The target is a GST N-terminal domain-containing protein from Gammaproteobacteria.

Target sequence: MSENYTLYQYESCPFCYRVRLFLDEAGITLQLKDTMMDQGAFVELIRGGGSPTVPCLRIEDSSGDVRWLYESLDIIKFLKERKNQGNGFVD

Starting minibinder sequence: NELEKLREKVKKMFNSLISRLKNKKKLKRLLEEALRLVRESKDRRFFLMQMENSAKNNRRAFEEGYFSEEQLEKSVEKFLRDFIIMVRIKLSQ

This is the structural model for those sequences.
């Protein structure tokens, strides 16, 4: 496993729902943080990613470098690519 | 004044969404309760930002055809109910 993923989202967010449906259909499990119920997660998103917008995927590589990827369709595209490469997912 | 401008923006955004929906009275009461609780809170900006983000995302989902009116209504209602619970918990602390 070369990367760790955390999805910043909340349950009633429409585009977060789009990503979660994809995760379920693809059989992908990753950490979720709830930016509505967890103010700390909300602050992490703003400080790290620069925007309170959800969904946002936090991507940490093996070197500890962090990337923040916004937009539900871009997140889905990224995760599809990683799944096709056979890496990036840890149960 | 800045917070009051944001509050009025949020109120208008939600009222616009609700005007298209079947259960207007219920949703308007939930919106009014949510805004009342936020006014009592010391975290007003945080809560208003959450409301604004929800309204933006729901409008975009509807306008892009990702949500039907039924899905939009369920999404807006769930947000407001969950949000009210969360604000009440924070007020009790």
């Amino acid at each position: 496993m070369s990367e760790n993923y955390t999805l910043y989202q909340y349950e009633s967010c429409p585009f977060c729902y789009r990503v979660r449906l994809f995760l379920d259909e693809a059989g992908i499990t990753l950490q979720l943080k709830d930016t509505m119920m967890d103010q700390g997660a909300f602050v992490e998103l703003i400080r790290g990613g620069g925007s309170p917008t959800v969904p946002c995927l936090r991507i940490e590589d093996s070197s500890g470098d962090v990337r923040w990827l916004y937009e539900s369709l871009d997140i889905i595209k990224f995760l599809k690519e990683r799944k096709n490469q056979g890496n990036g997912f840890v149960d | 004044n800045e917070l009051e401008k944001l509050r009025e923006k949020v109120k208008k955004m939600f009222n616009s969404l609700i005007s298209r929906l079947k259960n207007k009275k219920k949703l308007k009461r939930l919106l009014e309760e949510a805004l009342r609780l936020v006014r009592e809170s010391k975290d007003r900006r945080f809560f208003l930002m959450q409301m604004e983000n929800s309204a933006k995302n729901n409008r975009r989902a509807f306008e892009e055809g990702y949500f039907s009116e039924e899905q939009l209504e369920k999404s807006v209602e769930k947000f407001l109910r969950d949000f009210i619970i969360m604000v009440r918990i924070k007020l009790s602390q």

Every structure and every change in binding described here is a computed prediction, not a measurement.

## Mutant 1: N57->I

The likely effect of N57->I is that binding gets stronger. In binder helix 3, N57 lies against target P14 and F15 and hydrogen-bonds to the backbone of target V54. Isoleucine gives up that bond, keeps both packing partners and also reaches target Y10 and C13. The wider nonpolar contact may outweigh the losses, which include the salt bridge from binder K78 to target E11. This mutant becomes the reference, the design on which further swaps are made and judged.

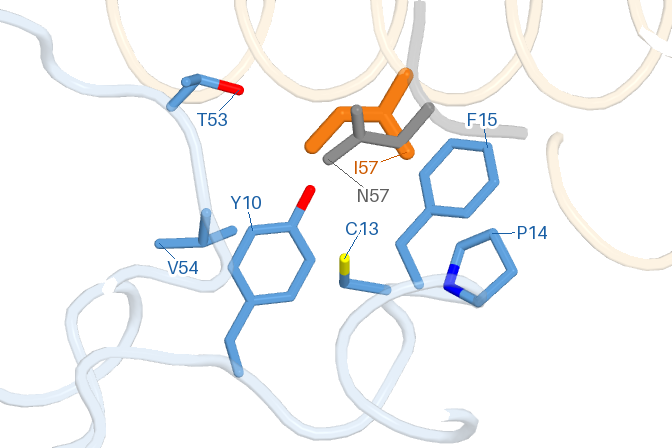
N57->I among target Y10, C13, P14, F15 and V54, with the old side chain gray, the new one orange and target residues blue. Dashes in these pictures mark polar contacts in a single prediction; some don't hold up in repeat predictions, and the text doesn't count them.

## Mutant 2: M49->I/Q50->T/S54->D

Variant M49->I/Q50->T/S54->D is predicted to be strongly affinity-lowering. In the reference, binder M49 and Q50 both rest on target F42, Q50 bonds to the backbone of target T35, and binder S54 grazes target Y10. The mutant cannot be placed reliably on the target. Shorter, branched side chains may fail to reach F42, and aspartate may be costly to bury, but no single swap can be blamed.

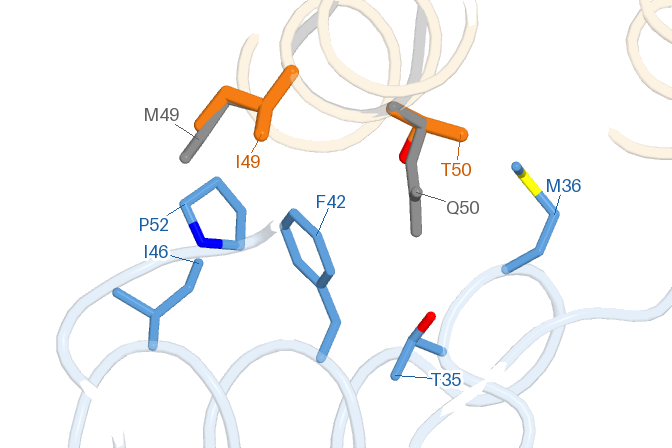
Q50->T and M49->I laid onto the reference pose, near target T35, M36, F42 and P52.

## Mutant 3: I57->M

If I57->M is introduced into the binder, binding is expected to weaken greatly. Methionine keeps target F15 and reaches target T53, but loses the contacts isoleucine has with target Y10, C13 and P14. Both side chains are nonpolar and similar in size, so the difference probably lies in how their shapes fit this patch.

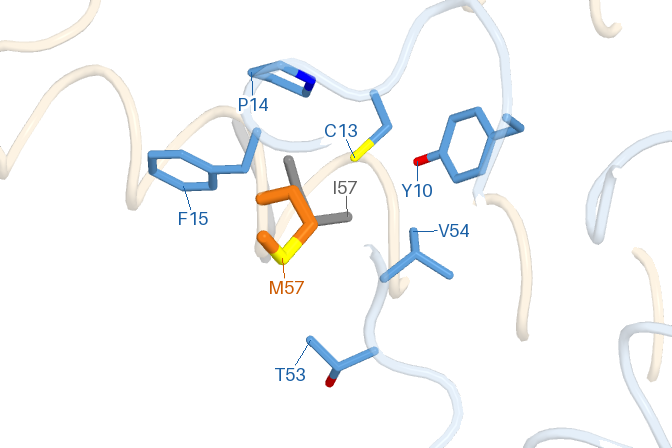
I57->M beside target Y10, C13, P14, F15 and T53.

## Mutant 4: Q50->L

The binder is modified through Q50->L, and its predicted affinity holds steady. Leucine cannot make glutamine's hydrogen bond to the backbone of target T35, but it still covers target M36 and F42. Elsewhere, binder K78 regains its salt bridge with target E11. The hydrogen bond seems dispensable when the packing survives. The reference keeps Q50.

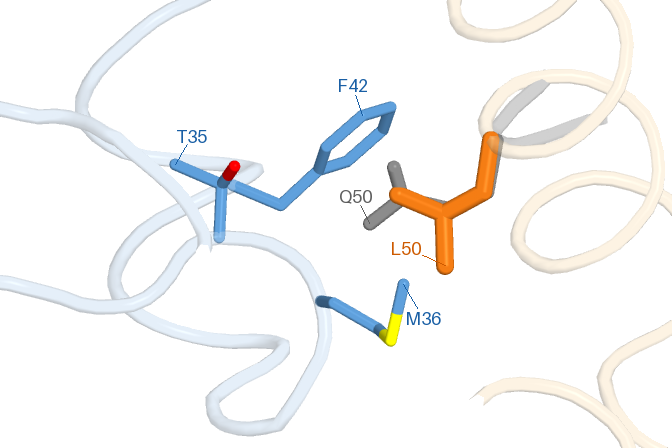
Q50->L beside target T35, M36 and F42.

## Mutant 5: F79->L

With F79->L installed, the design is predicted to be a far inferior binder. F79, in binder helix 4, sets its ring against target M36, and the leucine mutant has no dependable docked structure. Leucine is also hydrophobic, so the ring's size or flat face may be what matters, whether for meeting the target or for bracing the binder's own helices.

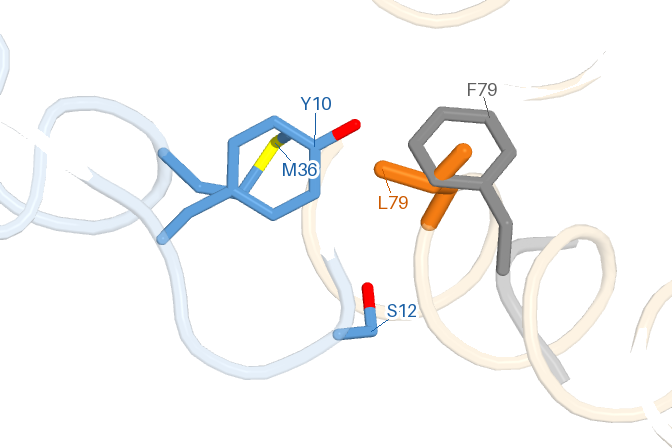
F79->L near target Y10, S12 and M36.

## Mutant 6: K90->G

The K90->G variant is likely to bind much less avidly than the reference. Binder K90 only brushes target M37, and the mutant's placement is uncertain, so the contacts do not explain the loss. One possibility is that glycine, with its very flexible backbone, destabilizes the end of helix 4.

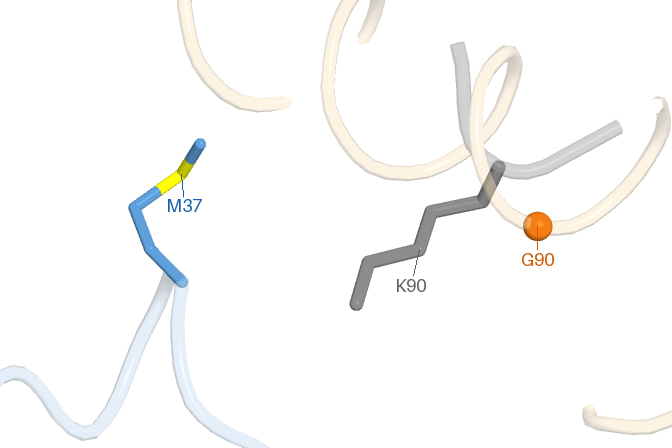
K90->G near target M37.

## Mutant 7: F46->Y/I57->L/M86->E

The likely effect of F46->Y/I57->L/M86->E is that binding gets much weaker. Binder Y46 keeps the old ring's contacts with target Q39 and F42. Binder L57 retains target F15 but loses Y10, C13 and P14. Binder E86 loses target M36 and brings a charge against nonpolar M37. The binder also shifts on the target. Poorer packing at 57 and 86 is a plausible cause, though the swaps cannot be separated.

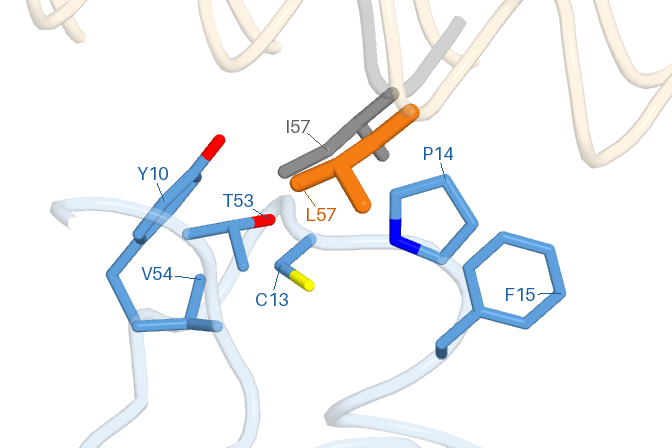
I57->L among target Y10, C13, P14 and F15.

## Mutant 8: N53->V/I57->N/Q71->E

Variant N53->V/I57->N/Q71->E is computed to be affinity-lowering. At binder position 53, a hydrogen bond to the backbone of target P52 gives way to packing on that residue. Binder N57 recovers its bond to target V54 but gives up target Y10, C13 and F15. Binder position 71 makes no lasting contact in either form. Mutant 1 makes the swap at 57 the leading suspect.

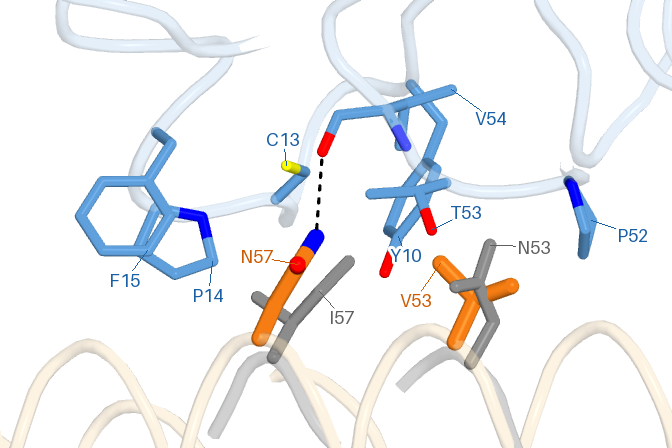
I57->N and N53->V near target Y10, C13, P14, F15, P52 and V54.

## Mutant 9: M49->Y

If M49->Y is introduced, binding is predicted to weaken sharply. In binder helix 3, methionine touches both target F42 and P52, whereas tyrosine touches only F42. A flexible chain can probably settle between these two residues in a way that a broad, rigid ring cannot.

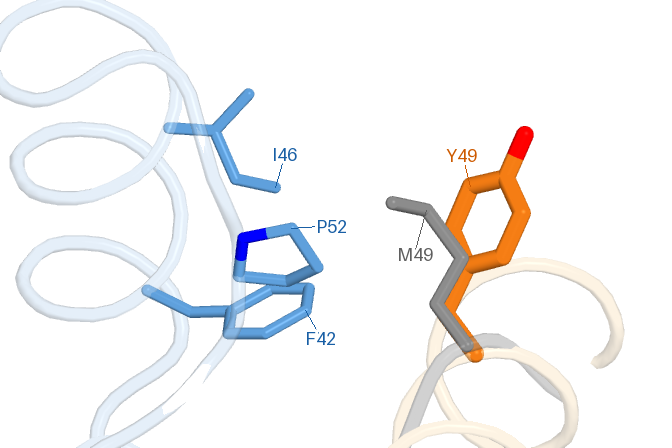
M49->Y beside target F42, I46 and P52.

## Mutant 10: N53->V

The binder is modified through N53->V alone, and its predicted affinity rises. Asparagine's hydrogen bond to the backbone of target P52 is replaced by valine's packing against target M36 and P52. Nearby, binder F46 exchanges target Q39 for V43. A small hydrophobic group seems to suit these nonpolar neighbors better than an amide, which must shed water to bind.

This mutant becomes the reference, carrying V53 and I57. The same swap is part of mutant 8, where the accompanying changes mask its benefit.

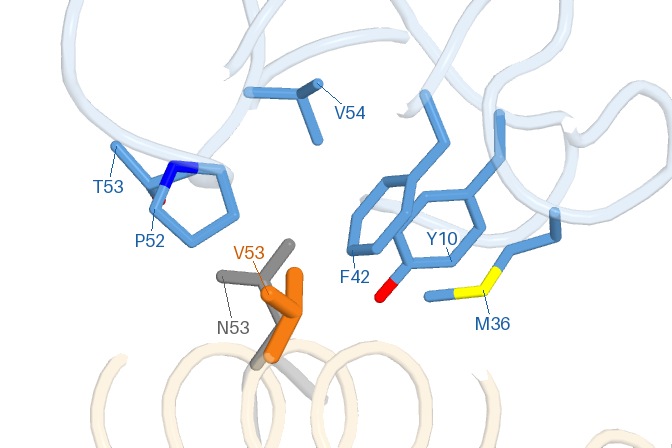
N53->V among target M36, F42, P52 and T53.

## Mutant 11: D43->E/Q50->R/R60->A

With D43->E/Q50->R/R60->A installed, the design is expected to be an equivalent binder. Binder R50 keeps glutamine's contacts and adds hydrogen bonds to target Q39 and the backbone of target M36. Binder A60 still touches target F15 but loses the salt bridge to target E71. Binder loop residue 43 skims target Q39 either way. A gain at 50 may offset a loss at 60, or both may matter little. None of these swaps is kept.

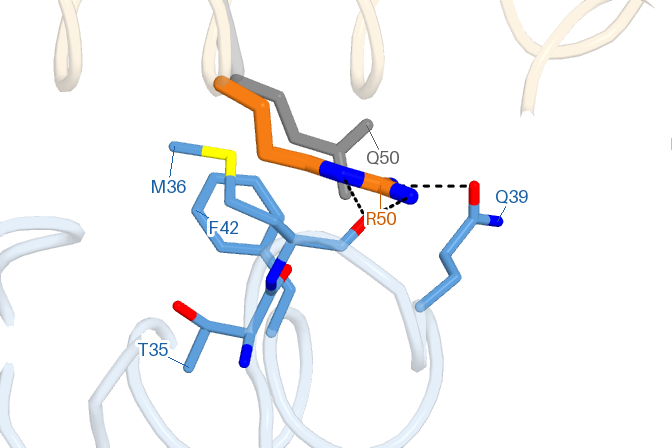
Q50->R beside target T35, M36, Q39 and F42.

## Mutant 12: Q50->Y

The Q50->Y variant is likely to bind far less avidly than the reference. Glutamine fits against target T35, M36 and F42, while tyrosine yields no trustworthy arrangement of the complex. Since leucine and the long arginine are both accommodated here, the difficulty is probably the ring's rigid width.

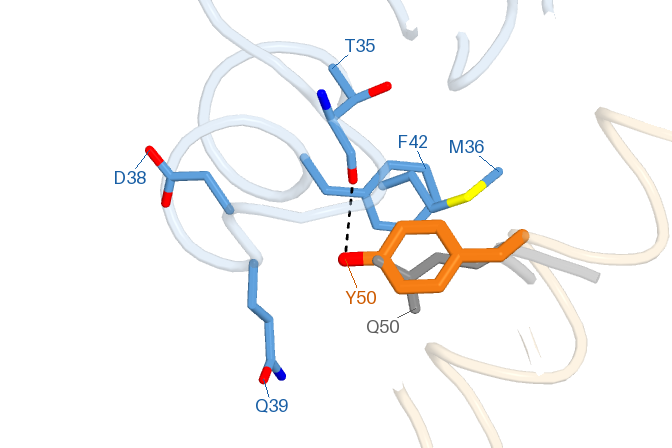
Q50->Y near target T35, M36, D38, Q39 and F42.

## Mutant 13: Y66->F

The likely effect of Y66->F is that binding gets neither stronger nor weaker. In the reference, this binder loop residue makes only glancing contact with target R18, while phenylalanine leans on target P14. The hydroxyl appears to contribute little, and the new contact brings no clear gain. Y66 stays.

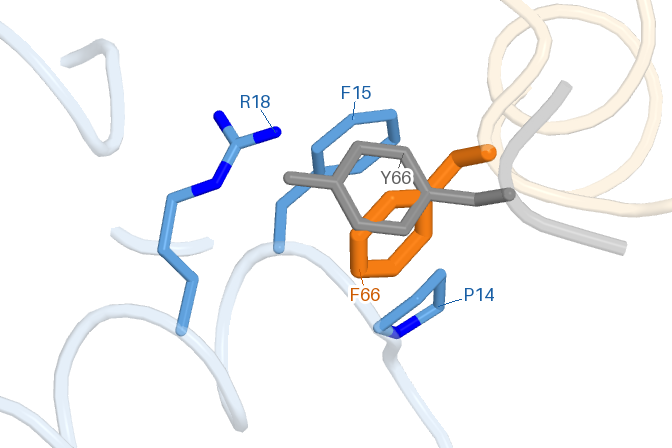
Y66->F near target P14, F15 and R18.

## Mutant 14: D43->E/I57->N/V87->I

Variant D43->E/I57->N/V87->I is predicted to be affinity-lowering. Binder positions 43 and 87 have little or no contact with the target, before or after. Binder N57 bonds to the backbone of target V54 but loses the packing on target Y10, C13, P14 and F15. That trade is the likeliest cause, and a new hydrogen bond from binder S75 to the backbone of target S12 does not rescue the mutant.

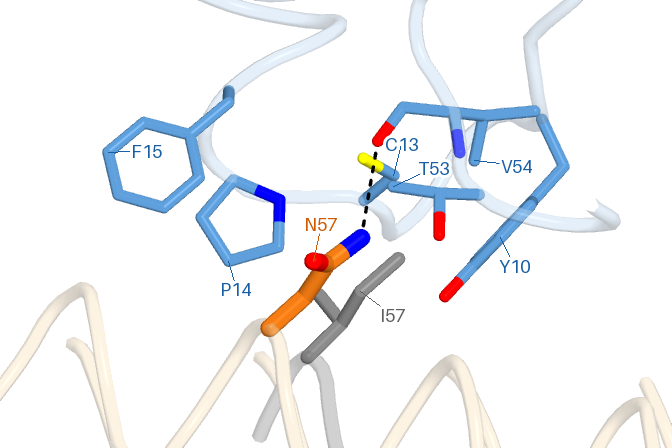
I57->N beside target Y10, C13, P14, F15 and V54.

## Mutant 15: F46->R

If F46->R is introduced, binding is expected to stay about the same. Early in binder helix 3, phenylalanine lies on target F42 and V43. Arginine keeps F42, loses V43, and both packs against and hydrogen-bonds to target Q39. Its hydrocarbon stem may stand in for the ring while its tip finds a polar partner. The reference is unchanged.

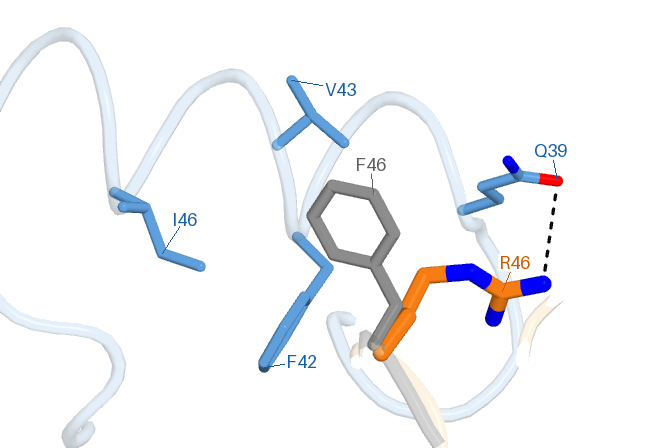
F46->R beside target Q39, F42 and V43.

## Mutant 16: I57->V

The binder is modified through I57->V, and its predicted affinity falls steeply. Valine is branched like isoleucine but has one carbon fewer. It retains target C13 and P14 and no longer reaches Y10 or F15. It seems to fill too little of the patch, without offering a hydrogen bond in return as asparagine does.

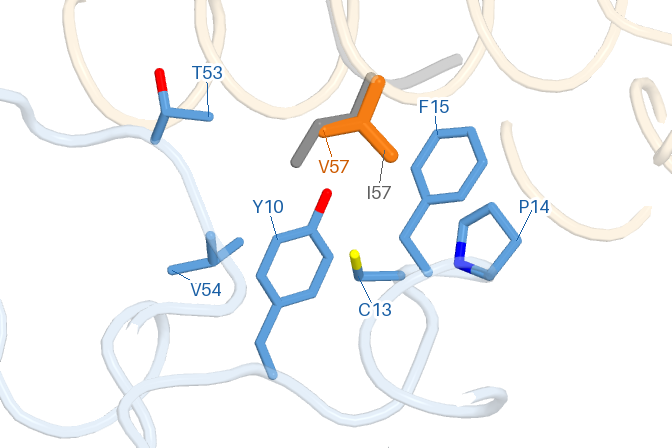
I57->V among target Y10, C13, P14 and F15.

## Mutant 17: F46->R/Q50->L/I57->N

With F46->R/Q50->L/I57->N installed, the design is predicted to be a superior binder. Binder R46 lies along target Q39 and F42. Binder L50 covers target M36 and F42 without the bond to T35. Binder N57 gives up target Y10, C13 and P14, but keeps F15 and bonds to the backbone of V54. Packing is also gained between binder V53 and target T53, and between binder A61 and target P14.

Earlier results would not suggest this outcome: the first two swaps are neutral singly, and asparagine at 57 has so far fared worse than isoleucine. Perhaps together they let helix 3 settle in a way that suits asparagine, but no one swap can take the credit. This mutant becomes the reference.

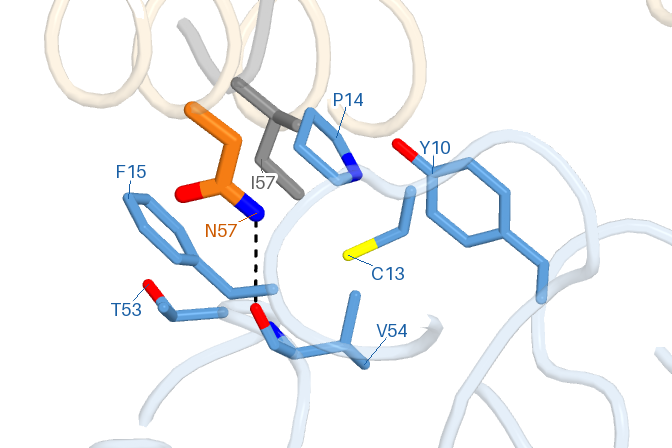
I57->N near target P14, F15, T53 and V54.

## What the target wants

Mutant 17 is the best design overall and is predicted to bind far better than the start. Position 57 has returned to asparagine, so the net change is F46->R/Q50->L/N53->V.

Final sequence: NELEKLREKVKKMFNSLISRLKNKKKLKRLLEEALRLVRESKDRRRFLMLMEVSAKNNRRAFEEGYFSEEQLEKSVEKFLRDFIIMVRIKLSQ

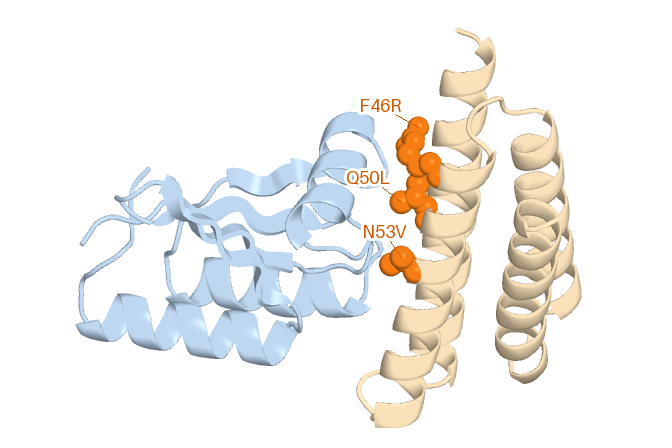
The final complex, with the target pale blue, the binder pale orange and the side chains changed by F46->R/Q50->L/N53->V as orange spheres.

The predictions favor a binder whose helix 3 lays closely fitting side chains over target M36, F42 and P52. That means flexible methionine at binder position 49, small nonpolar valine at 53, and leucine at 50, where glutamine and arginine also appear acceptable. Position 46 can cover target F42 with either arginine or phenylalanine.

Binder position 57 faces the target patch around P14 and F15, and its preference depends on the rest of the helix. Isoleucine, with its broad packing, is favored alongside binder F46 and Q50. Asparagine, with its bond to the target backbone, serves in the best design alongside R46 and L50.

In helix 4, the predictions favor keeping aromatic F79 against target Y10 and M36. The final model also has binder M86 on target M36 and M37, and salt bridges from binder R60 to target E71 and from binder K78 to target E11, though none of these is tested alone.

The changes predicted to cost most on their own are tyrosine at binder position 49 or 50, methionine or valine at 57, leucine at 79 and glycine at 90. These are the ones to avoid, and they suggest that a side chain needs the right shape and reach as well as the right polarity, on a helix that holds it steady.